# Side-chain replacements in an antibody Fv designed against addiction module antidote protein

The target is addiction module antidote protein: MTTKTTLFDAADYLDTPERQVAYITAALKSGDADFVRDALGLVARARGMADIAKKAGLNRESLYKALGETGNPEFGTVMRIVNALGLTLSARQAPSGPAPKRRRTA

The starting antibody Fv, numbered sequentially along each chain: VH: EVQLVQSGAEVKKPGSSVKVSCKASGYTFTGYLYSWVRQAPGQGLEWMGVIKPSTGATNYAQKFQGRVTITADESTSTAYMELSSLRSEDTAVYYCARLNPKYYLLLDYWGQGTLVTVSS VL: NFMLTQPHSVSESPGKTVTISCTRSSGSITKSYVQWYQQRPGSAPTTVIYENSKRPSGVPDRFSGSIDSSSNSASLTISGLKTEDEADYYCQSVDLSLEIVVFGGGTKLTVL

This is the structural model for those sequences.
């Protein structure tokens, strides 16, 4: 097998702040903590890991570890990374499921 | 203006190979990736593999690993798919499609398809 | 890698609304965008929805796309059905880590 290079480079997609925010928003809406970590890592790499680490008060190696595939950063670390990306978090009501249908009488 | 024009239909014997071409026009060829997707009669779409012409990197679906080779020629803006050791179940329409990285790898333009018939 | 599962067929009358589901077998549906293609007999597929819910220019607004993370699925909804909507519909996503494209099995829409 030839050495696999990046065919599907997320940097090609995440080339604007608007797309970066949309991607992080999708991750947050998913409720999947691993996806949120991965999305933050992808956007941090797209913006420059060294710069984001400096703004978050982390060294670059710590940022890579926190946002890596097996990372489980403390919430305080997550919030420092979010703030370093120039973002704020807000909450909204999750969508309700469909109401149960009433049983029909014949 | 964006066009992907494929080579014509082919009739092949089992055990032989086929090479289908896909010529791009109306845009910068190396700014995109190219996938090959086939469709057997009455069946769904089946992804075969992808090439990034700017680097030459490829990846293939496991089903076709070892039988498919995807190449690109920047000078002619043409992608190629070669499938070897053909069997009757390889009878299908073969499409090339442009993968647009800016839209999260949308297959935004498709060639017209090339029918490859494998018969004894 | 993951699979995308669609119903084999759906049907509905002109003027009504149909929804075609696309369920991801493993990992979250939200990890990568879902695209939708329409294919009429004898023709190449064309895009009707990209990036979960966006319409290309020329696709009418009666086509819409959505994501439901609780059921781990994407949906294509076509309202105000017309006879020209009769086609096969495919969902598609990517696995960024394996660098593969994944198609759903396709759904034949019949408008009667």
């Amino acid at each position: 097998m030839t050495t696999k290079t990046t065919l599907f480079d997320a940097a090609d997609y995440l080339d604007t702040p608007e797309r970066q925010v949309a991607y992080i928003t999708a991750a947050l809406k998913s409720g999947d903590a691993d996806f949120v970590r991965d999305a933050l890592g992808l956007v941090a790499r797209a913006r420059g890991m060294a710069d984001i680490a400096k703004k978050a008060g982390l060294n670059r190696e710590s940022l890579y570890k926190a946002l890596g595939e097996t990372g489980n950063p403390e919430f305080g670390t997550v919030m420092r990374i979010v703030n370093a990306l120039g973002l704020t978090l807000s909450a909204r009501q999750a969508p309700s499921g469909p109401a149960p249908k009433r049983r029909r009488t014949a | 203006e964006v066009q992907l024009v494929q080579s014509g239909a082919e009739v092949k014997k089992p055990g032989s190979s086929v090479k289908v071409s896909c010529k791009a026009s109306g845009y910068t060829f190396t700014g995109y990736l190219y996938s090959w997707v086939r469709q057997a009669p009455g069946q769904g779409l089946e992804w075969m593999g992808v090439i990034k012409p700017s680097t030459g990197a490829t990846n293939y679906a496991q089903k076709f690993q070892g039988r498919v080779t995807i190449t690109a020629d920047e000078s002619t803006s043409t992608a190629y798919m070669e499938l070897s050791s053909l069997r009757s179940e390889d009878t299908a329409v073969y499409y090339c499609a442009r993968l647009n990285p800016k839209y999260y790898l949308l297959l935004d333009y498709w060639g017209q398809g090339t029918l490859v018939t494998v018969s004894s | 890698n993951f699979m995308l599962t669609q119903p084999h067929s759906v049907s509905e009358s002109p003027g009504k609304t149909v929804t075609i589901s696309c369920t991801r077998s493993s990992g979250s549906i939200t990890k990568s965008y879902v695209q939708w293609y329409q294919q009429r007999p004898g023709s190449a597929p064309t895009t009707v929805i990209y990036e979960n819910s966006k319409r290309p220019s020329g696709v009418p607004d009666r086509f819409s796309g959505s994501i439901d993370s609780s059921s781990n699925s994407a949906s294509l909804t076509i309202s105000g059905l017309k006879t020209e909507d009769e086609a096969d519909y495919y969902c598609q996503s990517v696995d960024l880590s394996l660098e593969i494209v994944v198609f759903g099995g396709g759904t034949k829409l019949t408008v009667l």

Every structure and every effect on binding described here comes from computation, not from measurement.

## Candidate 1

Q: What happens with heavy-chain T55Q plus light-chain D95L and I100Y?

A: The candidate ranks worse than the starting design, which remains the parent sequence. Heavy-chain T55 only grazes target T5, as both light-chain residues do target F8. The new side chains cannot be placed reliably, so the cause is unclear.

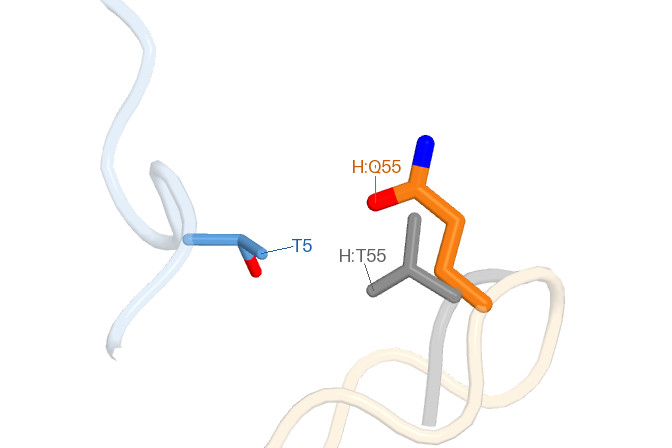
Heavy-chain T55Q near target T5, overlaid on the parent's pose, with the old side chain gray, the new one orange and the target blue. Dashes in these pictures mark polar contacts in a single prediction; only those that persist from model to model count as bonds in the text.

## Candidate 2

Q: How does heavy-chain L105D fare with light-chain S28I and Y33R?

A: Predicted affinity decreases. In the parent sequence, heavy-chain L105 rests against target F8 and light-chain Y33 against target Y13, while light-chain S28 has no lasting contact. The candidate's binding geometry is uncertain, but charged groups may be poor substitutes beside these aromatic rings.

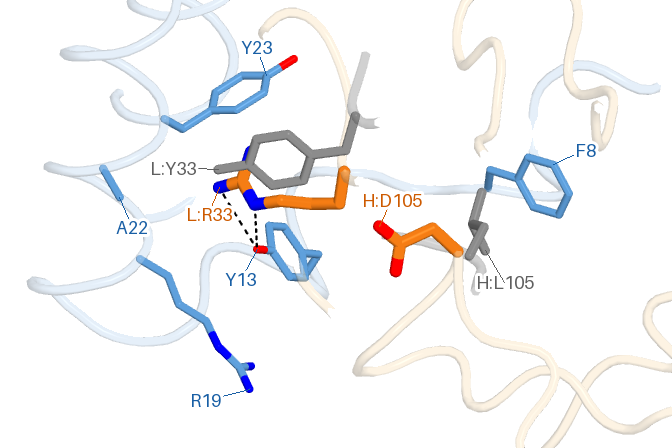
Light-chain Y33R and heavy-chain L105D with target F8, Y13, R19 and Y23.

## Candidate 3

Q: What does light-chain K31R do on its own?

A: It is predicted to stabilize the complex greatly. The lysine lies against target F35. Arginine keeps that contact and adds a salt bridge to target D38 and a backbone hydrogen bond with target Y23. The charge is unchanged, so the gain probably comes from the flat guanidinium group, which can engage several partners at once. The binder shifts, and light-chain L96 leaves target F8. R31 joins the parent sequence.

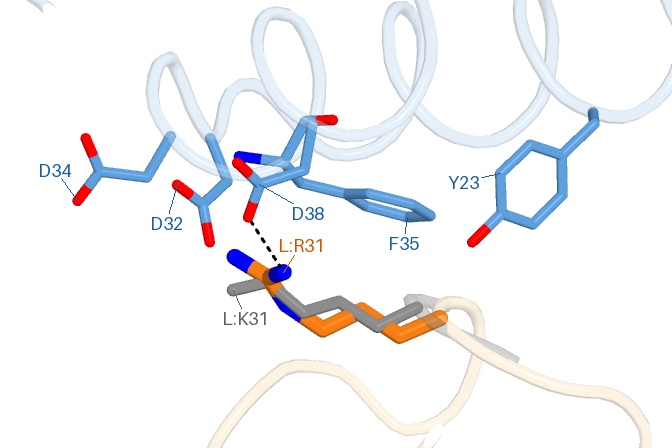
Light-chain K31R with target Y23, F35 and D38.

## Candidate 4

Q: What is the effect of light-chain S28F, in the same loop?

A: The replacement is predicted to be deleterious. Serine brushes target F35, whereas phenylalanine lies against target D32, plausibly a poor match between a nonpolar ring and a carboxylate. The binder shifts and light-chain L96 regains target F8, without making up the difference.

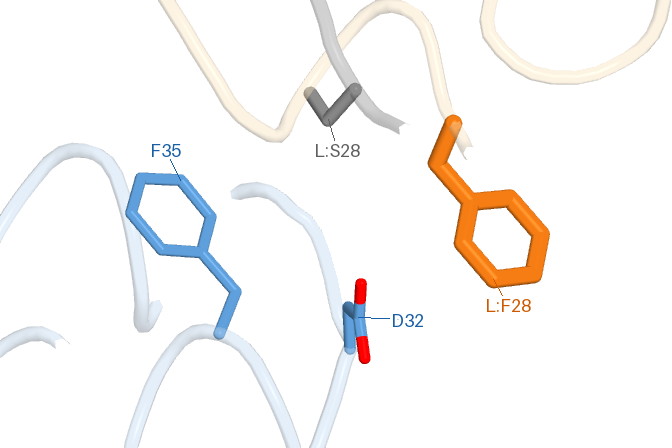
Light-chain S28F with target D32 and F35.

## Candidate 5

Q: How does the complex respond to light-chain E99D?

A: Predicted affinity decreases sharply. This CDR-L3 glutamate touches target T5, L7 and F8 and hydrogen-bonds to the backbone of the last two. Aspartate has the same charge but one less methylene, so it may not reach, although no dependable structure confirms this.

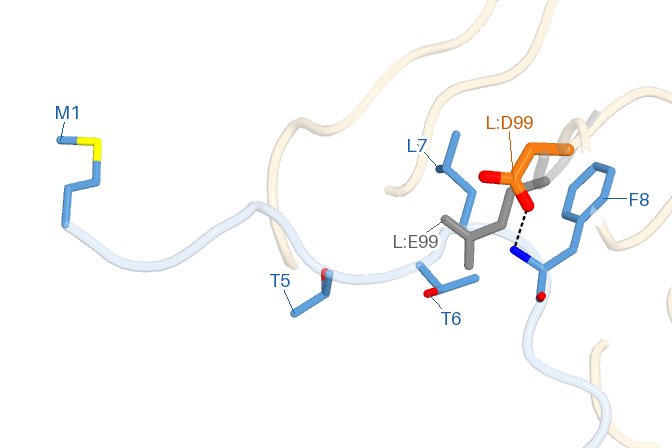
Light-chain E99D with target T5, T6, L7 and F8.

## Candidate 6

Q: What follows from heavy-chain L107F with light-chain R31K and L96F?

A: The combination ranks far worse, and its placement on the target is unresolved. It gives up the arginine that engages target Y23, F35 and D38, a likely cost given candidate 3. The other replacements may also matter: light-chain L96 contacts target Y13 in the parent sequence, though heavy-chain L107 has no consistent target partner.

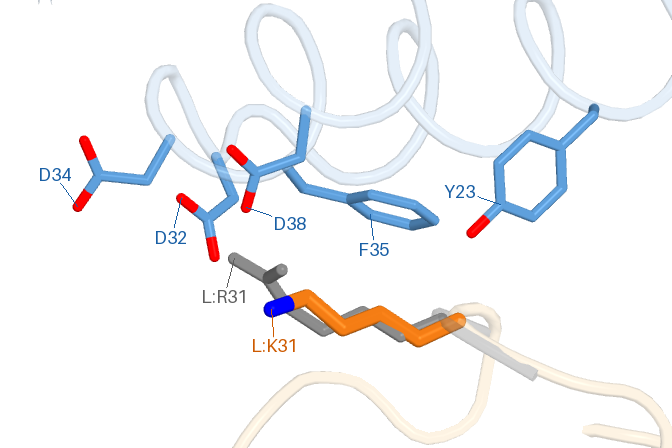
Light-chain R31K with target Y23, F35 and D38.

## Candidate 7

Q: Where do heavy-chain A57E and Y104F with light-chain S28N rank?

A: Together they rank worse. Heavy-chain positions 57 and 104 still meet target L7 and Y13, respectively, and light-chain position 28 trades a faint touch on target F35 for one on S30. Heavy-chain V50 moves from target L7 to F8, light-chain L96 also reaches F8, and heavy-chain K52 bonds to the target T6 backbone. These contacts offer no clear explanation, though a charge beside nonpolar target L7 may be costly.

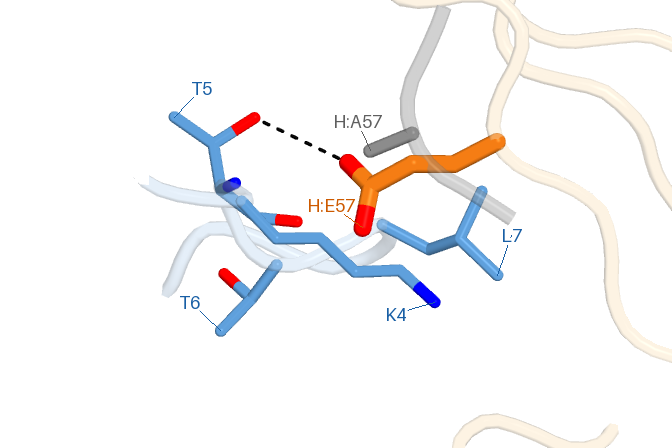
Heavy-chain A57E with target K4 through L7.

## Candidate 8

Q: What do heavy-chain K102N, Y104W and L105Y, all in CDR-H3, do?

A: They are predicted to destabilize the complex severely. In the parent sequence, heavy-chain K102 forms a salt bridge with target D15 and a backbone hydrogen bond with R19. Heavy-chain Y104 and L105 sit against target Y13, with L105 also meeting target F8. Lost charge and added bulk are both plausible causes, with no trustworthy structure to distinguish them.

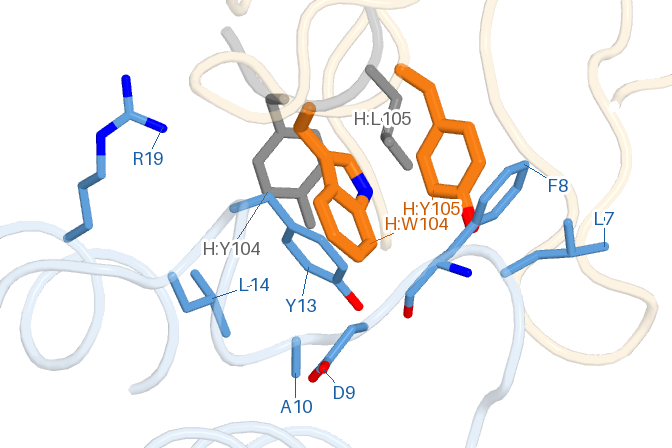
Heavy-chain Y104W and L105Y overlaid on the parent's pose, with target F8, Y13, L14 and R19.

## Candidate 9

Q: What about heavy-chain L33H and A57S with light-chain D95N?

A: This set is predicted to be strongly deleterious. Heavy-chain L33 covers target L7 and F8, heavy-chain A57 adjoins target L7, and light-chain D95 skims target F8. The new contacts are uncertain, but more polar side chains may suit this hydrophobic patch poorly.

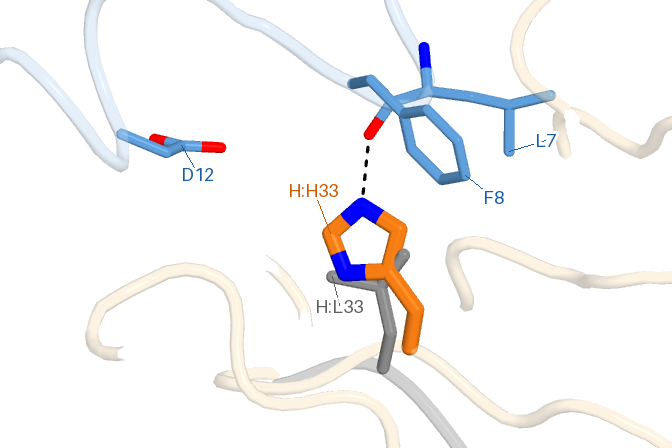
Heavy-chain L33H with target L7, F8 and D12.

## Candidate 10

Q: How does heavy-chain T58Q, in CDR-H2, compare with the parent sequence?

A: It ranks worse. Threonine and glutamine both make only glancing contact with target L7. Elsewhere, heavy-chain Y104 gains target L14 and light-chain L96 gains target F8, so the contacts do not account for the decline.

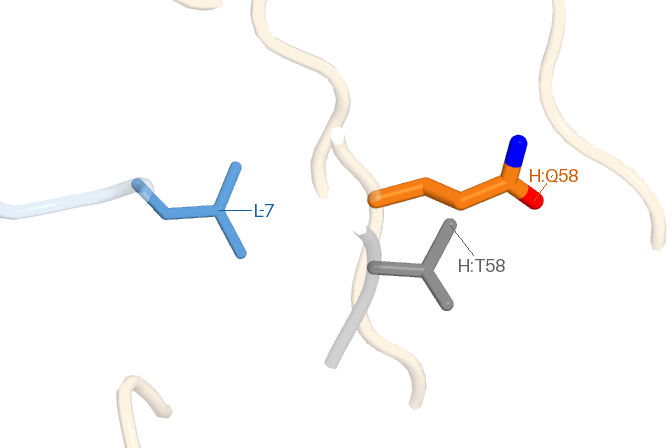
Heavy-chain T58Q with target L7.

## Candidate 11

Q: What happens with light-chain E51Y, in CDR-L2?

A: Predicted affinity decreases steeply. Glutamate forms a salt bridge with target R19, which the neutral tyrosine hardly reaches. Losing that charge pair apparently outweighs two additions: a hydrogen bond from heavy-chain K52 to the target T6 backbone, and contact between light-chain L96 and target F8.

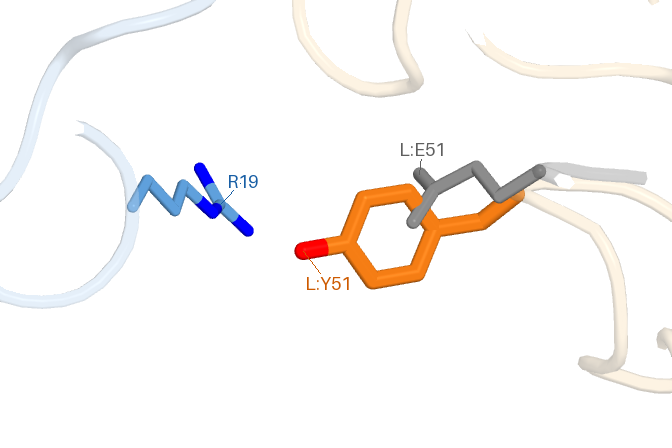
Light-chain E51Y with target R19.

## Candidate 12

Q: How do heavy-chain P101Q and Y104F fare with light-chain I100M?

A: The candidate ranks far better and becomes the parent sequence. Heavy-chain P101 simply rests on target D12. Glutamine, whose amide can both donate and accept hydrogen bonds, keeps that contact, bonds to target D12 and the D9 backbone, and reaches F8. Heavy-chain F104 retains target Y13 and adds L14, while light-chain position 100 stays at the fringe of target F8.

Heavy-chain K52 also bonds to the target L7 backbone, and light-chain T30 loosens from target F35. The glutamine is a plausible contributor, but no candidate tests it alone.

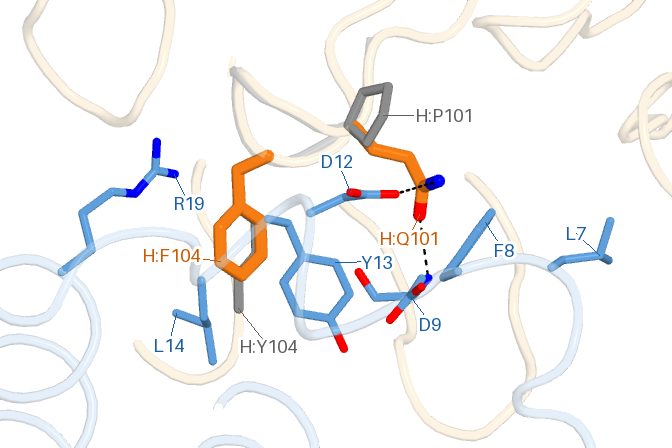
Heavy-chain P101Q and Y104F with target F8, D9, D12, Y13 and L14.

## Candidate 13

Q: What is the effect of heavy-chain L99M and K102Q with light-chain D95M?

A: The trio is predicted to destabilize the complex greatly. Heavy-chain L99 sits against target F8 and light-chain D95 grazes it, but neither methionine holds a target contact. Heavy-chain position 102 goes from brushing target D12, D15 and R19 to brushing only R19. The binder sits differently overall, so the loss may extend beyond the packing around target F8.

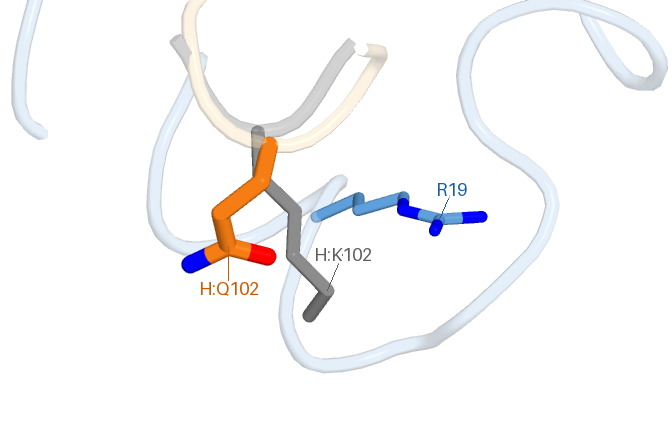
Heavy-chain K102Q near target R19, with the parent overlaid on the candidate's pose.

## Candidate 14

Q: What do heavy-chain F104Y and light-chain R31H and E99D do together?

A: They rank far worse, with no well-defined binding arrangement. Heavy-chain F104 contacts target Y13 and L14 in the parent sequence. On the light chain, histidine is shorter than arginine and mostly neutral, so it probably loses the salt bridge to target D38. E99D, already very costly alone, may again miss the backbone of target L7 and F8.

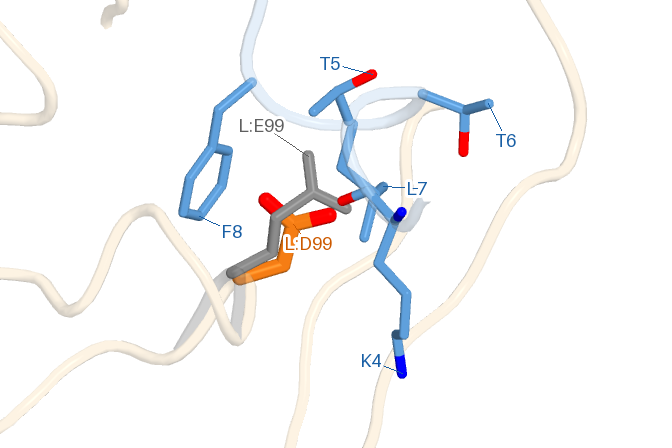
Light-chain E99D overlaid on the parent's pose, with target K4 through F8.

## Candidate 15

Q: How about heavy-chain K52L with light-chain R31K and E99I?

A: These replacements are predicted to be highly deleterious. Heavy-chain K52 hydrogen-bonds to the target backbone at L7, and light-chain E99 does so at L7 and F8. Leucine and isoleucine side chains cannot make such bonds, and lysine at light-chain 31 lacks the bridge to target D38 in the starting design. With no reliable structure, these remain likely causes only.

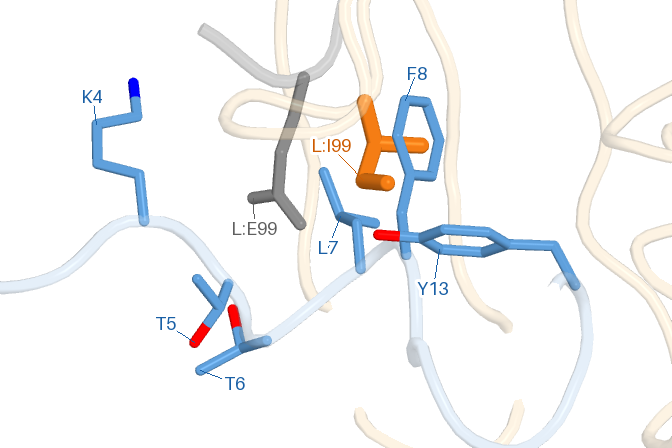
Light-chain E99I overlaid on the parent's pose, with target T6, L7, F8 and Y13.

## Candidate 16

Q: What happens with heavy-chain F104R plus light-chain T30E and M100I?

A: Predicted affinity increases, and all three are kept. Heavy-chain R104 gives up target L14 but stays against Y13, hydrogen-bonds to the D12 and Y13 backbone, and forms a salt bridge with D15. It also lies against target R19, despite their like charges. Light-chain E30 settles onto target A26 and F35, which threonine only skims, while light-chain position 100 remains marginal to target F8.

Heavy-chain L105 and light-chain Y33 gain contact with target Y13, the latter adding a backbone hydrogen bond. Heavy-chain K52 loses target L7, and heavy-chain Q101 loses its hydrogen bond to target D12. The gains appear to outweigh the losses, though no single replacement can be credited.

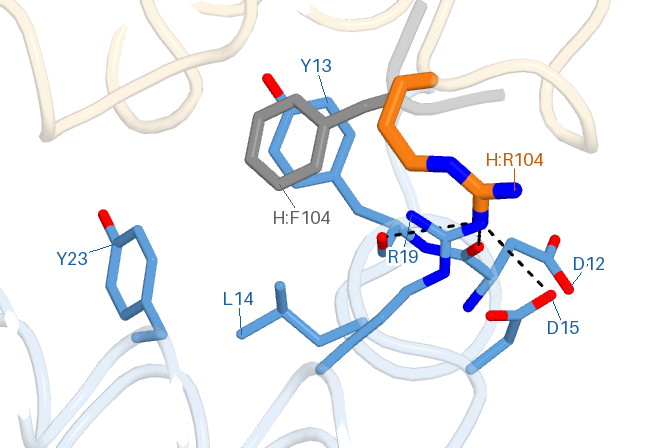
Heavy-chain F104R with target D12, Y13, L14, D15 and R19.

## What this target wants from a binder

Candidate 16 is the best overall and ranks far better than the start. It carries heavy-chain P101Q and Y104R and light-chain T30E and K31R, and its interface is modelled with confidence.

Its sequence is: VH: EVQLVQSGAEVKKPGSSVKVSCKASGYTFTGYLYSWVRQAPGQGLEWMGVIKPSTGATNYAQKFQGRVTITADESTSTAYMELSSLRSEDTAVYYCARLNQKYRLLLDYWGQGTLVTVSS VL: NFMLTQPHSVSESPGKTVTISCTRSSGSIERSYVQWYQQRPGSAPTTVIYENSKRPSGVPDRFSGSIDSSSNSASLTISGLKTEDEADYYCQSVDLSLEIVVFGGGTKLTVL

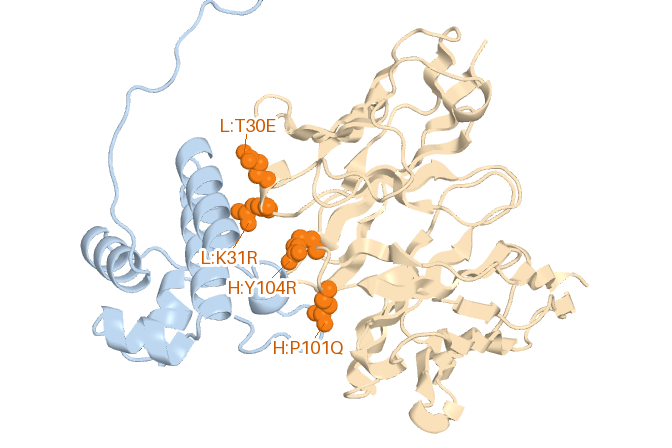
The whole final complex, with the target pale blue, the binder pale orange and side chains that differ from the start as orange spheres.

The predictions favor largely nonpolar surroundings for target L7, F8 and Y13, supplied by heavy-chain L33, A57, L99 and L105 and light-chain Y33, V94 and L96. They also favor long polar side chains that reach the nearby target backbone: glutamate at light-chain 99 and, on the evidence of combined replacements, glutamine at heavy-chain 101 and arginine at heavy-chain 104, which also pairs with target D15.

On the target's helices, the best-supported choices are arginine at light-chain 31, facing target Y23, F35 and D38, and glutamate at light-chain 51, facing target R19.

The predictions disfavor shortening light-chain E99, replacing light-chain E51 with tyrosine, and placing phenylalanine at light-chain 28 or glutamine at heavy-chain 58. Combinations that make heavy-chain 33, 57 or 105 more polar also rank worse. Matching charge is not enough: lysine for arginine at light-chain 31 and aspartate for glutamate at light-chain 99 both carry a large cost in predicted affinity.